# Reading a nanobody interface with a RES domain protein

The target is a RES domain-containing protein from Pseudomonadota, and the sequence used here may be one domain of it.

Target sequence: MKLFRIGSSGPTWKPDDMTGAGAAAAPGRWNRPGEKVIYAAQTLAMAVLETAAHIDDGGLPLNKYVIEIDVPDDLWLGRTIVDPADLGGGWDAIPHGLASIEAGSGWYVGASSAIIELPSVIVPEERIVLINAQHADAARITTKVTRRYQYNLLFRHK

Starting nanobody (VHH): EVQLVESGGGLVQAGGSLRLFCAASGFTVSSYLIAWLRQAPGKRREWVALITPRGIKLYAKSVKDRFTISRDNAKNTVSLQMNSLKPEDTAIYFCAKASEDTEPGYDSWGQGTQVTVSS

A model of the two together, with the target as the first chain:
């Protein structure tokens, strides 16, 4: 199974970092501070959209890369799948609240599967994917930086 | 002292139902993530279902829509309703309390209850 992520480079880290340190330091909708997860999508277009939702007045993001994530078939087949009907009210709140955080944190803390599939707030018929970097099987998941990704003026907020 | 005691296991034919119970003492079940795990002979222990403090329920793909986790705060118990049982569900079932640490895992376990599903 192939997943996609828009990753960033920095002075001391590669854009395909799989430690989950980024989300642990700056949590998303589905994780608590300190929880080492990696946010991804099943399509490149979805990964681009999920990253683009955070573009603001600071200009277009720089130092972005397309990351391909290769998931062994057995890990993908064993994933936890969550539908909107499985979640409490407010999972799609903006800003996010405890309903989505607790669902993702529960999966992470329970160490149940390496992968969880969750609904996208941007396109609820579509999916986002989280990877638990602390799961015993996470080492079997591999990555490849395929190219730079340059956001253009079509993503600019006005 | 934290304790978890499972009950309700037994022998059932394929397609049948069982309800497991987890009685907790020394802590309040509604304050923690509580999970059911199972271990079949010769296999690793695997997660089955969990319930969060807010009542969010997650299930392993193999049991989703067949199993239901529930919590009774007045009795300080968690239960697992198992329907449409298959021989593959044969295992020792354990109730566990998640750690409050940042690392994934469980800090307390019950002794387990045997579920055997005959074909």
């Amino acid at each position: 199974m192939k997943l996609f992520r828009i990753g960033s480079s920095g002075p001391t880290w590669k854009p395909d970092d799989m430690t989950g340190a980024g989300a642990a330091a700056a949590p998303g909708r589905w994780n608590r501070p300190g929880e080492k997860v990696i946010y991804a999508a099943q399509t490149l277009a979805m990964a681009v959209l999920e990253t683009a939702a955070h573009i603001d007045d600071g200009g277009l993001p720089l130092n972005k890369y397309v990351i391909e994530i290769d998931v062994p078939d057995d890990l993908w087949l064993g994933r936890t799948i969550v539908d909107p009907a499985d979640l409490g009210g407010g999972w799609d709140a903006i800003p996010h609240g405890l309903a989505s955080i607790e669902a993702g944190s529960g999966w992470y803390v329970g160490a149940s599967s390496a992968i969880i599939e969750l609904p996208s707030v941007i396109v609820p018929e579509e999916r986002i994917v989280l990877i638990n970097a602390q799961h015993a099987d996470a080492a079997r998941i591999t990555t490849k930086v395929t190219r730079r990704y340059q956001y253009n003026l079509l993503f600019r907020h006005k | 002292e934290v304790q978890l005691v499972e009950s309700g296991g037994g022998l059932v034919q394929a397609g049948g139902s069982l309800r497991l119970f987890c009685a907790a003492s020394g802590f309040t079940v509604s304050s923690y993530l509580i999970a059911w795990l199972r271990q079949a002979p010769g296999k690793r222990r695997e997660w089955v279902a969990l319930i969060t403090p807010r009542g969010i329920k997650l299930y392993a793909k193999s049991v989703k829509d067949r199993f239901t986790i529930s919590r009774d705060n007045a009795k300080n118990t968690v239960s697992l309703q198992m329907n449409s049982l298959k021989p593959e569900d044969t295992a020792i079932y354990f109730c566990a309390k998640a750690s409050e640490d940042t690392e994934p895992g469980y800090d307390s376990w019950g002794q387990g209850t045997q579920v055997t599903v005959s074909s």

The site centers on a helical stretch of the target from about Ala99 to Gly110, with the loop after it and a neighboring segment from Arg79 to Asp86. Numbering is sequential along each chain, without an antibody scheme.

At the start, the binder's CDR2 lies against target Glu102, Ala103 and Trp107, while CDR3 covers the end of the helix. In CDR1, Leu33 rests on target Gly106. From the framework, Trp47 meets target Ser112, and Lys64 forms salt bridges with target Asp83 and Asp86.

All structures and binding outcomes here are computed by a prediction model, not measured. Each variant is compared with the parent sequence, meaning the best design so far, and its changes are carried forward only where stated.

## K57R/Y106D

Binder Lys57 in CDR2 only grazes target Asp86, whereas Tyr106 in CDR3 lies against target Gly110 and hydrogen-bonds to its backbone. With both changed, predicted affinity is far lower, and the model cannot place the binder reliably. Replacing the ring with a short, charged aspartate is a plausible cause, though the two effects cannot be separated.

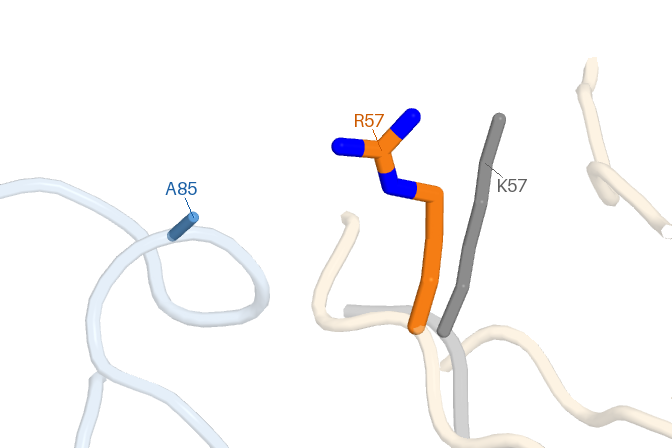
K57R near target Ala85, with the old side chain gray, the new one orange and target residues blue, as in all close-ups. In every panel, a dashed line is a polar contact in that particular model; the text follows the consensus of the predictions, so the two can differ.

## T52R/R54I

In CDR2, Thr52 touches and hydrogen-bonds to target Glu102. Binder Arg54 leans on target Leu98 and Glu102, bonding to the latter through its own backbone. This variant ranks far worse. No dependable complex emerges, perhaps because arginine is too long for the threonine's place, although either change could be responsible.

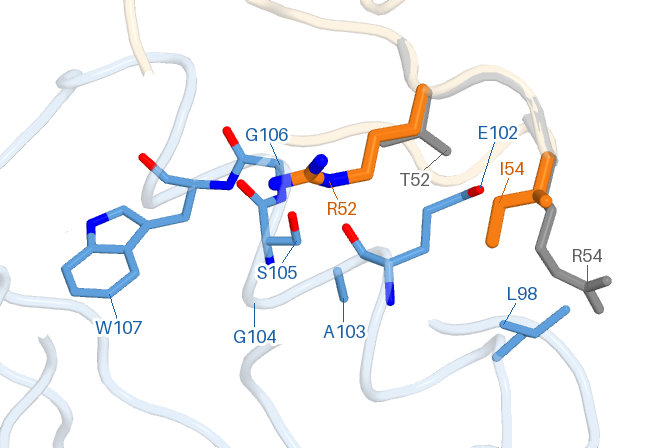
T52R/R54I laid onto the earlier design's pose, with target Leu98 and Glu102 through Trp107.

## G105W

Gly105 in CDR3 shares a backbone-to-backbone hydrogen bond with target Val109. By the model, tryptophan here makes the nanobody much less likely to bind. Its position becomes uncertain, probably because two backbones this close leave little room for an indole ring.

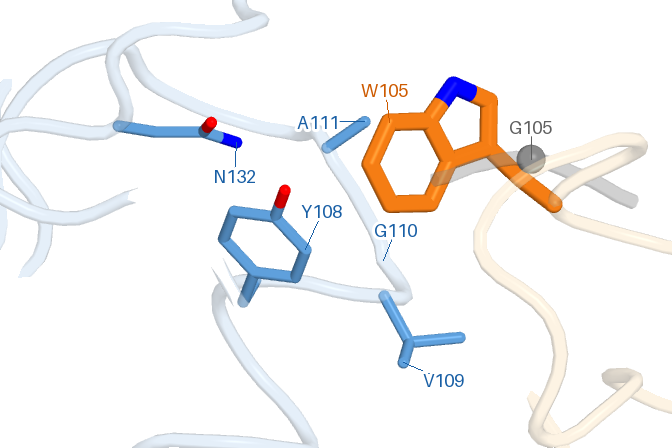
G105W with target Tyr108 through Ala111 and Asn132.

## R54G/D101G

Binder Arg54 rests against target Leu98 and Glu102, while Asp101 in CDR3 has no consistent target contact. Predicted affinity is higher, and both changes enter the parent sequence.

Gly54 retains the backbone hydrogen bond to target Glu102, although binder Ile56 loses its packing with target Ala99 and Glu102. The arginine side chain thus seems dispensable. Glycine may ease strain in either loop, but the contacts do not explain the gain.

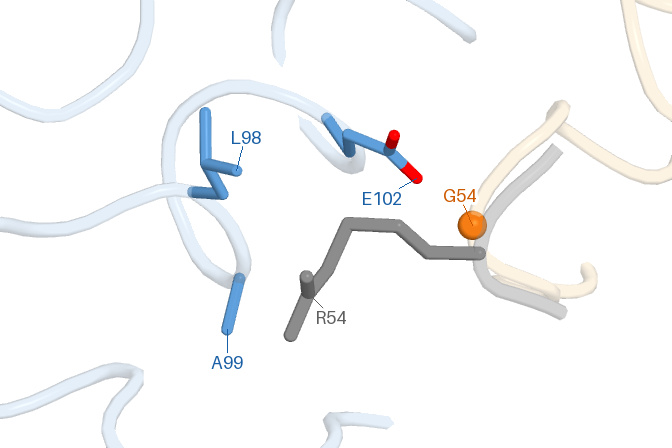
R54G with target Leu98, Ala99 and Glu102.

## L50Y/P53A

These CDR2 residues make only light contact, Leu50 with target Gly106 and Gly110, and Pro53 with target Glu102. The pair of changes ranks far below the parent sequence and leaves the binding mode unresolved. Tyrosine may crowd the helix, or losing proline may loosen the loop.

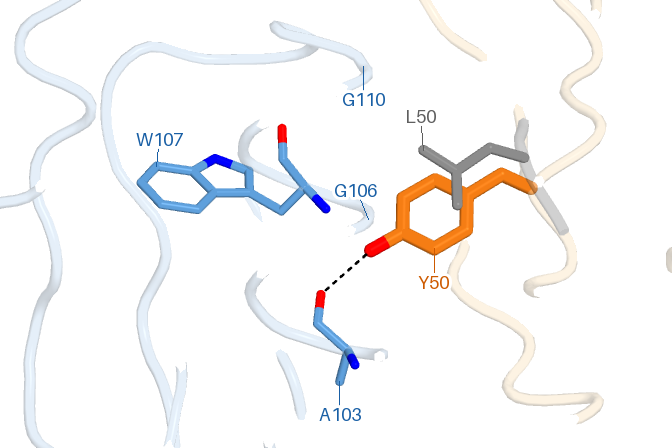
L50Y with target Ala103, Gly106, Trp107 and Gly110.

## A98T/G105A

In CDR3, Ala98 brushes target Val109, and Gly105 bonds to that residue's backbone. The variant has lower predicted affinity. Thr98 now packs against the valine, but Ala105 hardly reaches it and the hydrogen bond is gone. That loss may outweigh the added packing, though neither change is isolated.

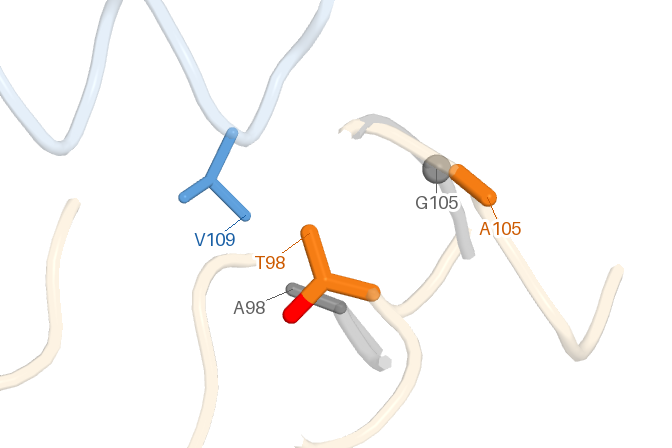
A98T/G105A beside target Val109.

## L50Y/A98S

Binder Leu50 skims target Gly106 and Gly110, as binder Ala98 does target Val109. The model rates this variant much less likely to bind.

Ser98 stays in light contact, while Tyr50 presses on target Gly106 and Trp107 and bonds to the latter's backbone. Elsewhere, binder Leu58 trades target Trp107 for Val82, binder Lys64 loses its bond to the target Ile81 backbone, and binder Pro104 leaves target Ala111. The larger ring probably gains its contacts by displacing others. That fits both L50Y variants, though each carries a second change.

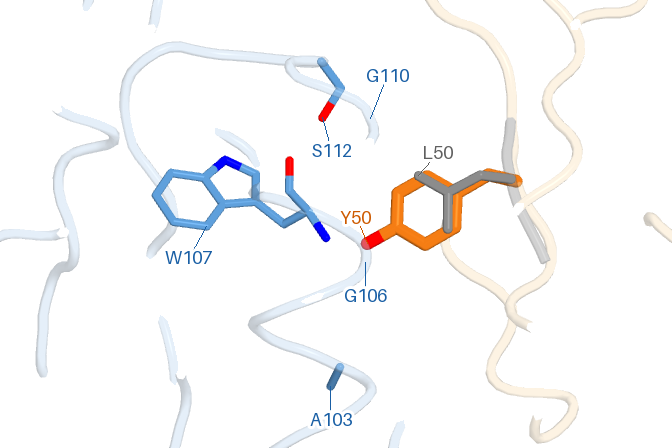
L50Y with target Ala103, Gly106, Trp107, Gly110 and Ser112.

## T52Y

Binder Thr52, the hydrogen-bonding partner of target Glu102, becomes tyrosine. Predicted affinity falls sharply, and no reliable arrangement is found. Tyrosine also has a hydroxyl, but carries it at the end of a rigid ring, presumably too far out for this close approach to the helix.

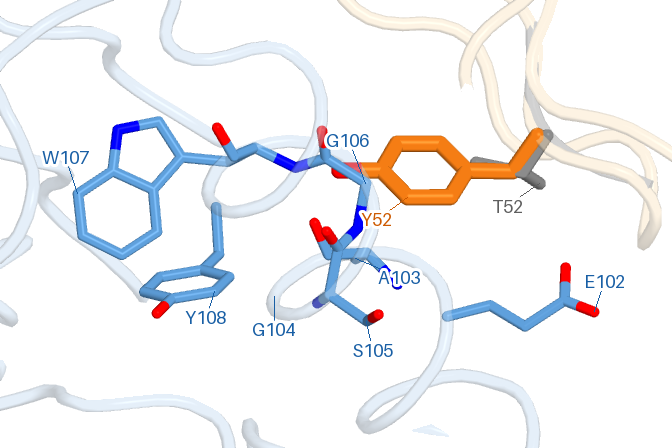
T52Y laid onto the earlier design's pose, with target Glu102 through Tyr108.

## E100M

Glu100 in CDR3 makes no lasting contact with the target. With methionine there, the design ranks about the same, and the parent sequence keeps glutamate. Met100 finds no steady partner either, although binder Ile56 picks up target Leu87. Charge at this position seems to matter little.

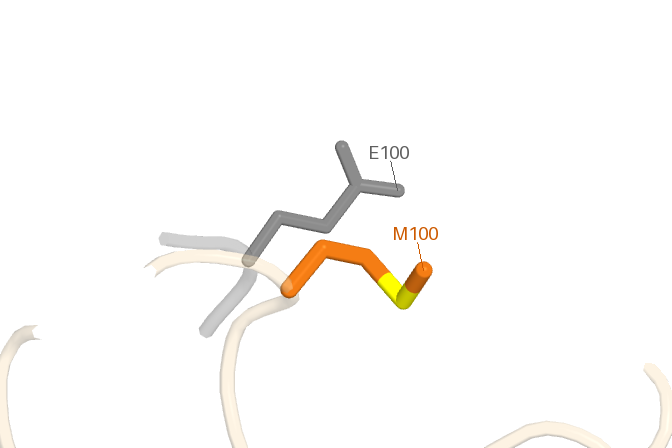
E100M, with no target residue close enough to draw.

## L50N/T52R

Binder Leu50 lightly touches target Gly106 and Gly110, and binder Thr52 engages target Glu102. The result is a far worse rank, with no convincing placement. Arginine at 52 is again suspect, but putting polar asparagine in place of leucine may also contribute.

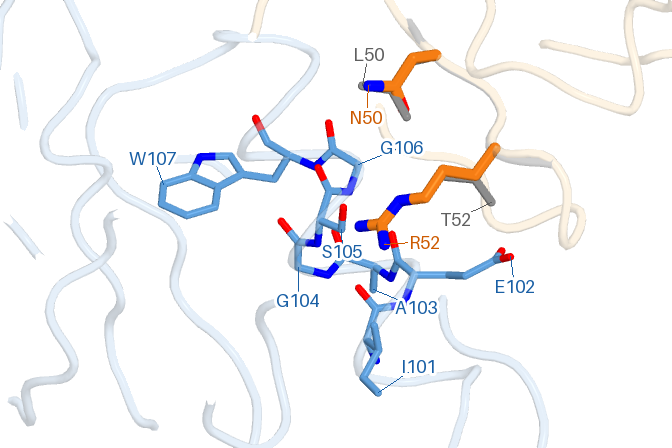
L50N/T52R laid onto the earlier design's pose, with target Ile101 through Trp107.

## Y59L/Y106H

Tyr59 in CDR2 just reaches target Thr80, while binder Tyr106 covers target Gly110 and bonds to its backbone. Binding is much less likely by the model, which cannot settle on a complex. Histidine may be too short to reproduce the tyrosine's bond, though a cost from Y59L cannot be excluded.

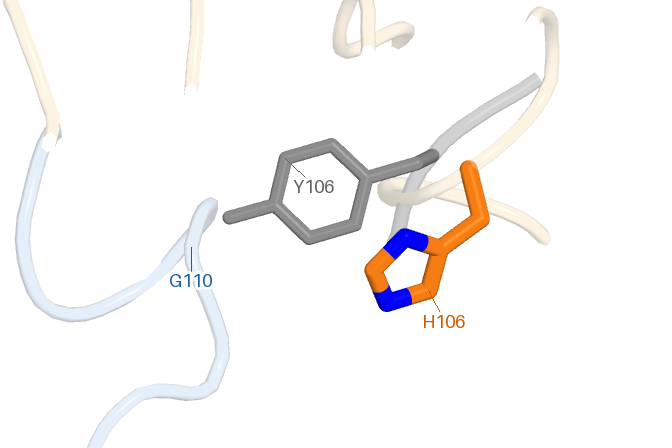
Y106H laid onto the earlier design's pose, with target Gly110.

## T52R

Here binder Thr52, which sits against target Glu102, changes to arginine alone. Predicted affinity is far lower and the docking is uncertain. This change is therefore enough to produce a loss like those of the earlier pairs containing it. As with tyrosine, size is the likely obstacle: an opposite charge nearby helps only if the side chain fits.

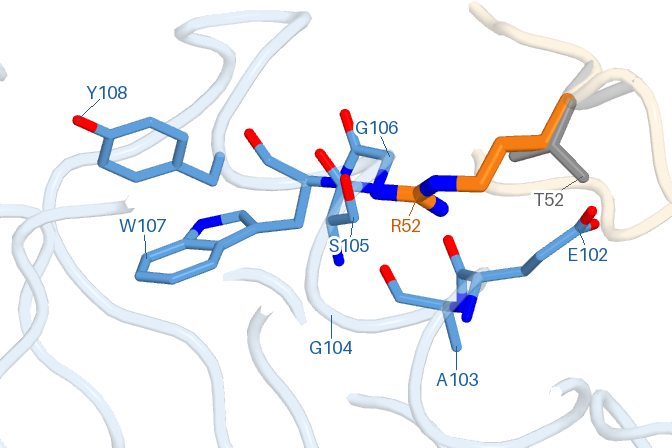
T52R laid onto the earlier design's pose, with target Glu102 through Tyr108.

## G105L

Leucine replaces binder Gly105, the backbone partner of target Val109. The variant ranks worse. Leu105 only grazes the valine, without the hydrogen bond. Binder Pro104 loses target Tyr108 and Ala111, binder Trp47 shifts from target Ser112 to Ala111, and binder Leu50 settles on target Gly110. A side chain at 105 appears to push CDR3 off the helix end.

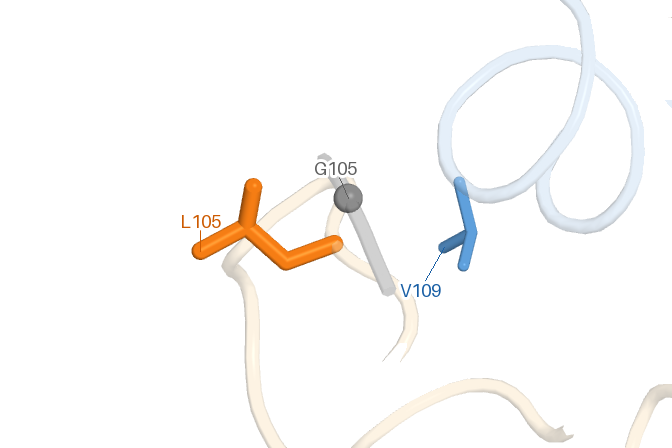
G105L beside target Val109.

## T102G

Thr102 in CDR3 touches target Gly34, outside the central helix. Glycine gives higher predicted affinity, and T102G joins R54G/D101G in the parent sequence.

Gly102 merely brushes target Val109, and binder Pro104 gives up target Ala111 and Gln134. No strong new contact accounts for the gain. A more flexible CDR3 may simply fit the helix end with less strain.

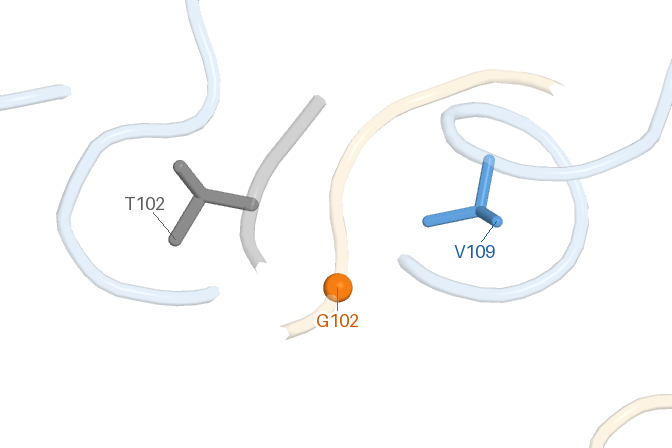
T102G near target Val109, with the old binder laid onto the new pose.

## G102H

Binder Gly102, in faint contact with target Val109, now becomes histidine. This design is less likely to bind, by the model. His102 skims target Pro33 and Tyr108, and binder Pro104 regains target Ala111 and Gln134. Both threonine and histidine rank below glycine despite those proline contacts, suggesting that small size or backbone freedom matters more here.

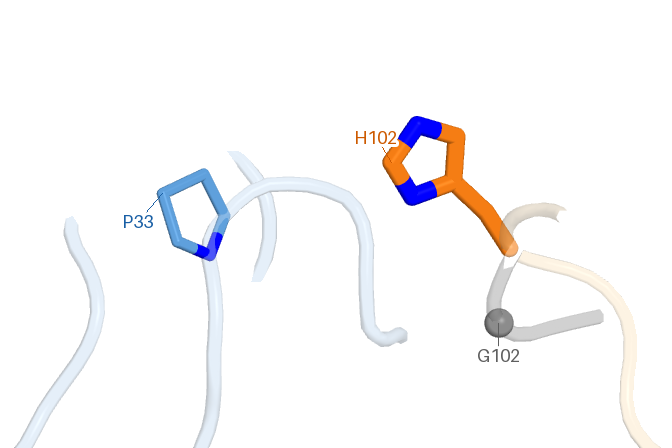
G102H near target Pro33, with the old binder laid onto the new pose.

## Y106F

Binder Tyr106 rests on target Gly110 and bonds to its backbone, and phenylalanine removes only its hydroxyl. Predicted affinity drops steeply. The ring still lies on the glycine, but the hydrogen bond is absent, which strongly suggests that packing alone is insufficient.

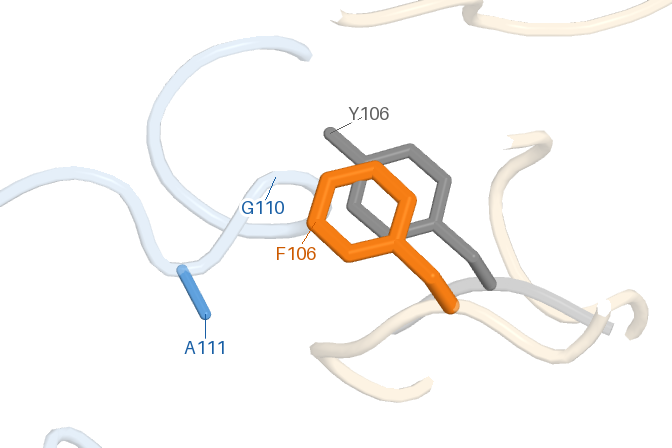
Y106F with target Gly110 and Ala111.

## P53L/G105E

Binder Pro53 grazes target Glu102, and binder Gly105 bonds to the backbone of target Val109. Together the changes rank far worse. Leu53 remains in light contact, Glu105 lacks the backbone bond, and binder Thr52 stops packing against target Glu102. The missing bond echoes alanine and leucine at 105, but a disturbed CDR2 could add to the loss.

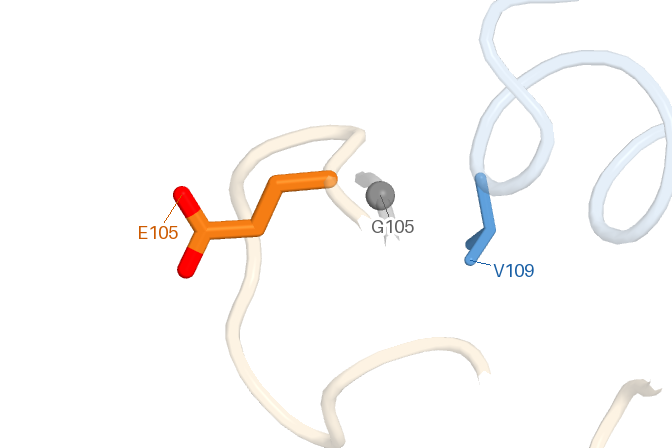
G105E beside target Val109.

## Y106L

Leucine replaces both the ring and the hydroxyl that binder Tyr106 presents to target Gly110. The model finds binding much less likely. Leu106 has no stable target contact, and binder Thr52 loses its packing on target Glu102. Hydrophobicity apparently cannot substitute for tyrosine's reach and hydrogen bond.

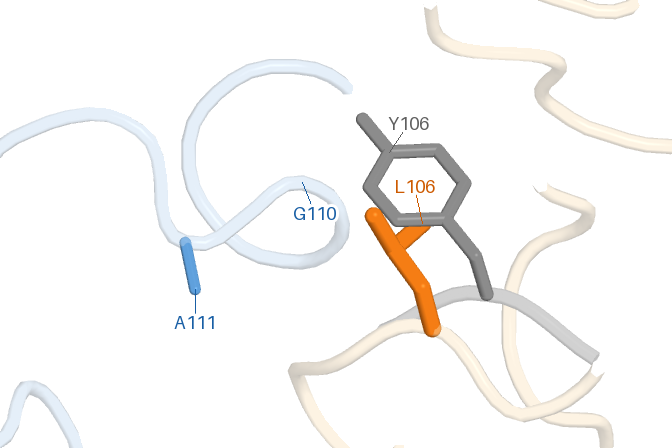
Y106L with target Gly110 and Ala111.

## The resulting design

The best design carries R54G/D101G/T102G. It ranks far better than the start, and its interface is predicted with confidence.

Final sequence: EVQLVESGGGLVQAGGSLRLFCAASGFTVSSYLIAWLRQAPGKRREWVALITPGGIKLYAKSVKDRFTISRDNAKNTVSLQMNSLKPEDTAIYFCAKASEGGEPGYDSWGQGTQVTVSS

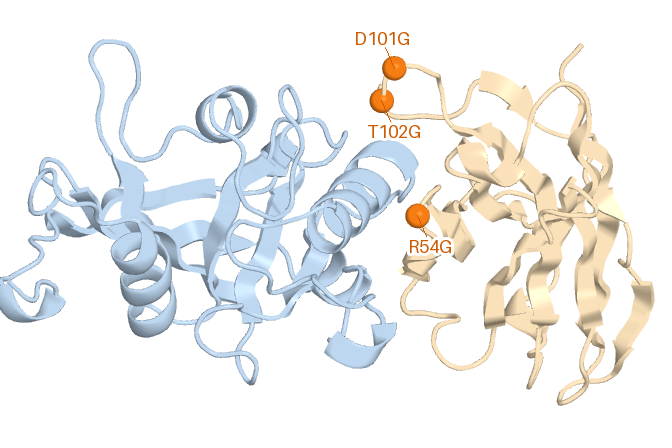
The whole final complex, with the target pale blue, the binder pale orange and side chains that differ from the start as orange spheres.

## What this target wants from a binder

The predictions favor a close fit to the target helix, secured by precisely placed hydrogen bonds. In CDR2, small, polar Thr52 and the backbone of Gly54 engage target Glu102. In CDR3, Gly105 lets its backbone meet that of target Val109, and Tyr106 supplies both ring and hydroxyl to target Gly110. Glycine is also favored at binder position 102, while the glycines at 54 and 101 are supported only as a pair.

Hydrophobic binder residues surround these bonds in the final model: Leu33 and Leu50 on target Gly106, Ile56 on target Ala103, Leu58 on target Trp107, Pro104 on target Tyr108, and Trp47 on target Thr80 and Ala111. Binder Lys64 complements target Asp83 and Asp86, and binder Lys61 bonds to the target Leu77 backbone, despite the like charge of target Arg79 nearby. None of these binder positions is tested alone, so their preferences are less certain.

The predictions argue against bulky residues at binder position 52, adding a side chain at 105, replacing Tyr106, and probably tyrosine at 50. On this surface, they reward preserving the existing hydrogen bonds more than adding contacts.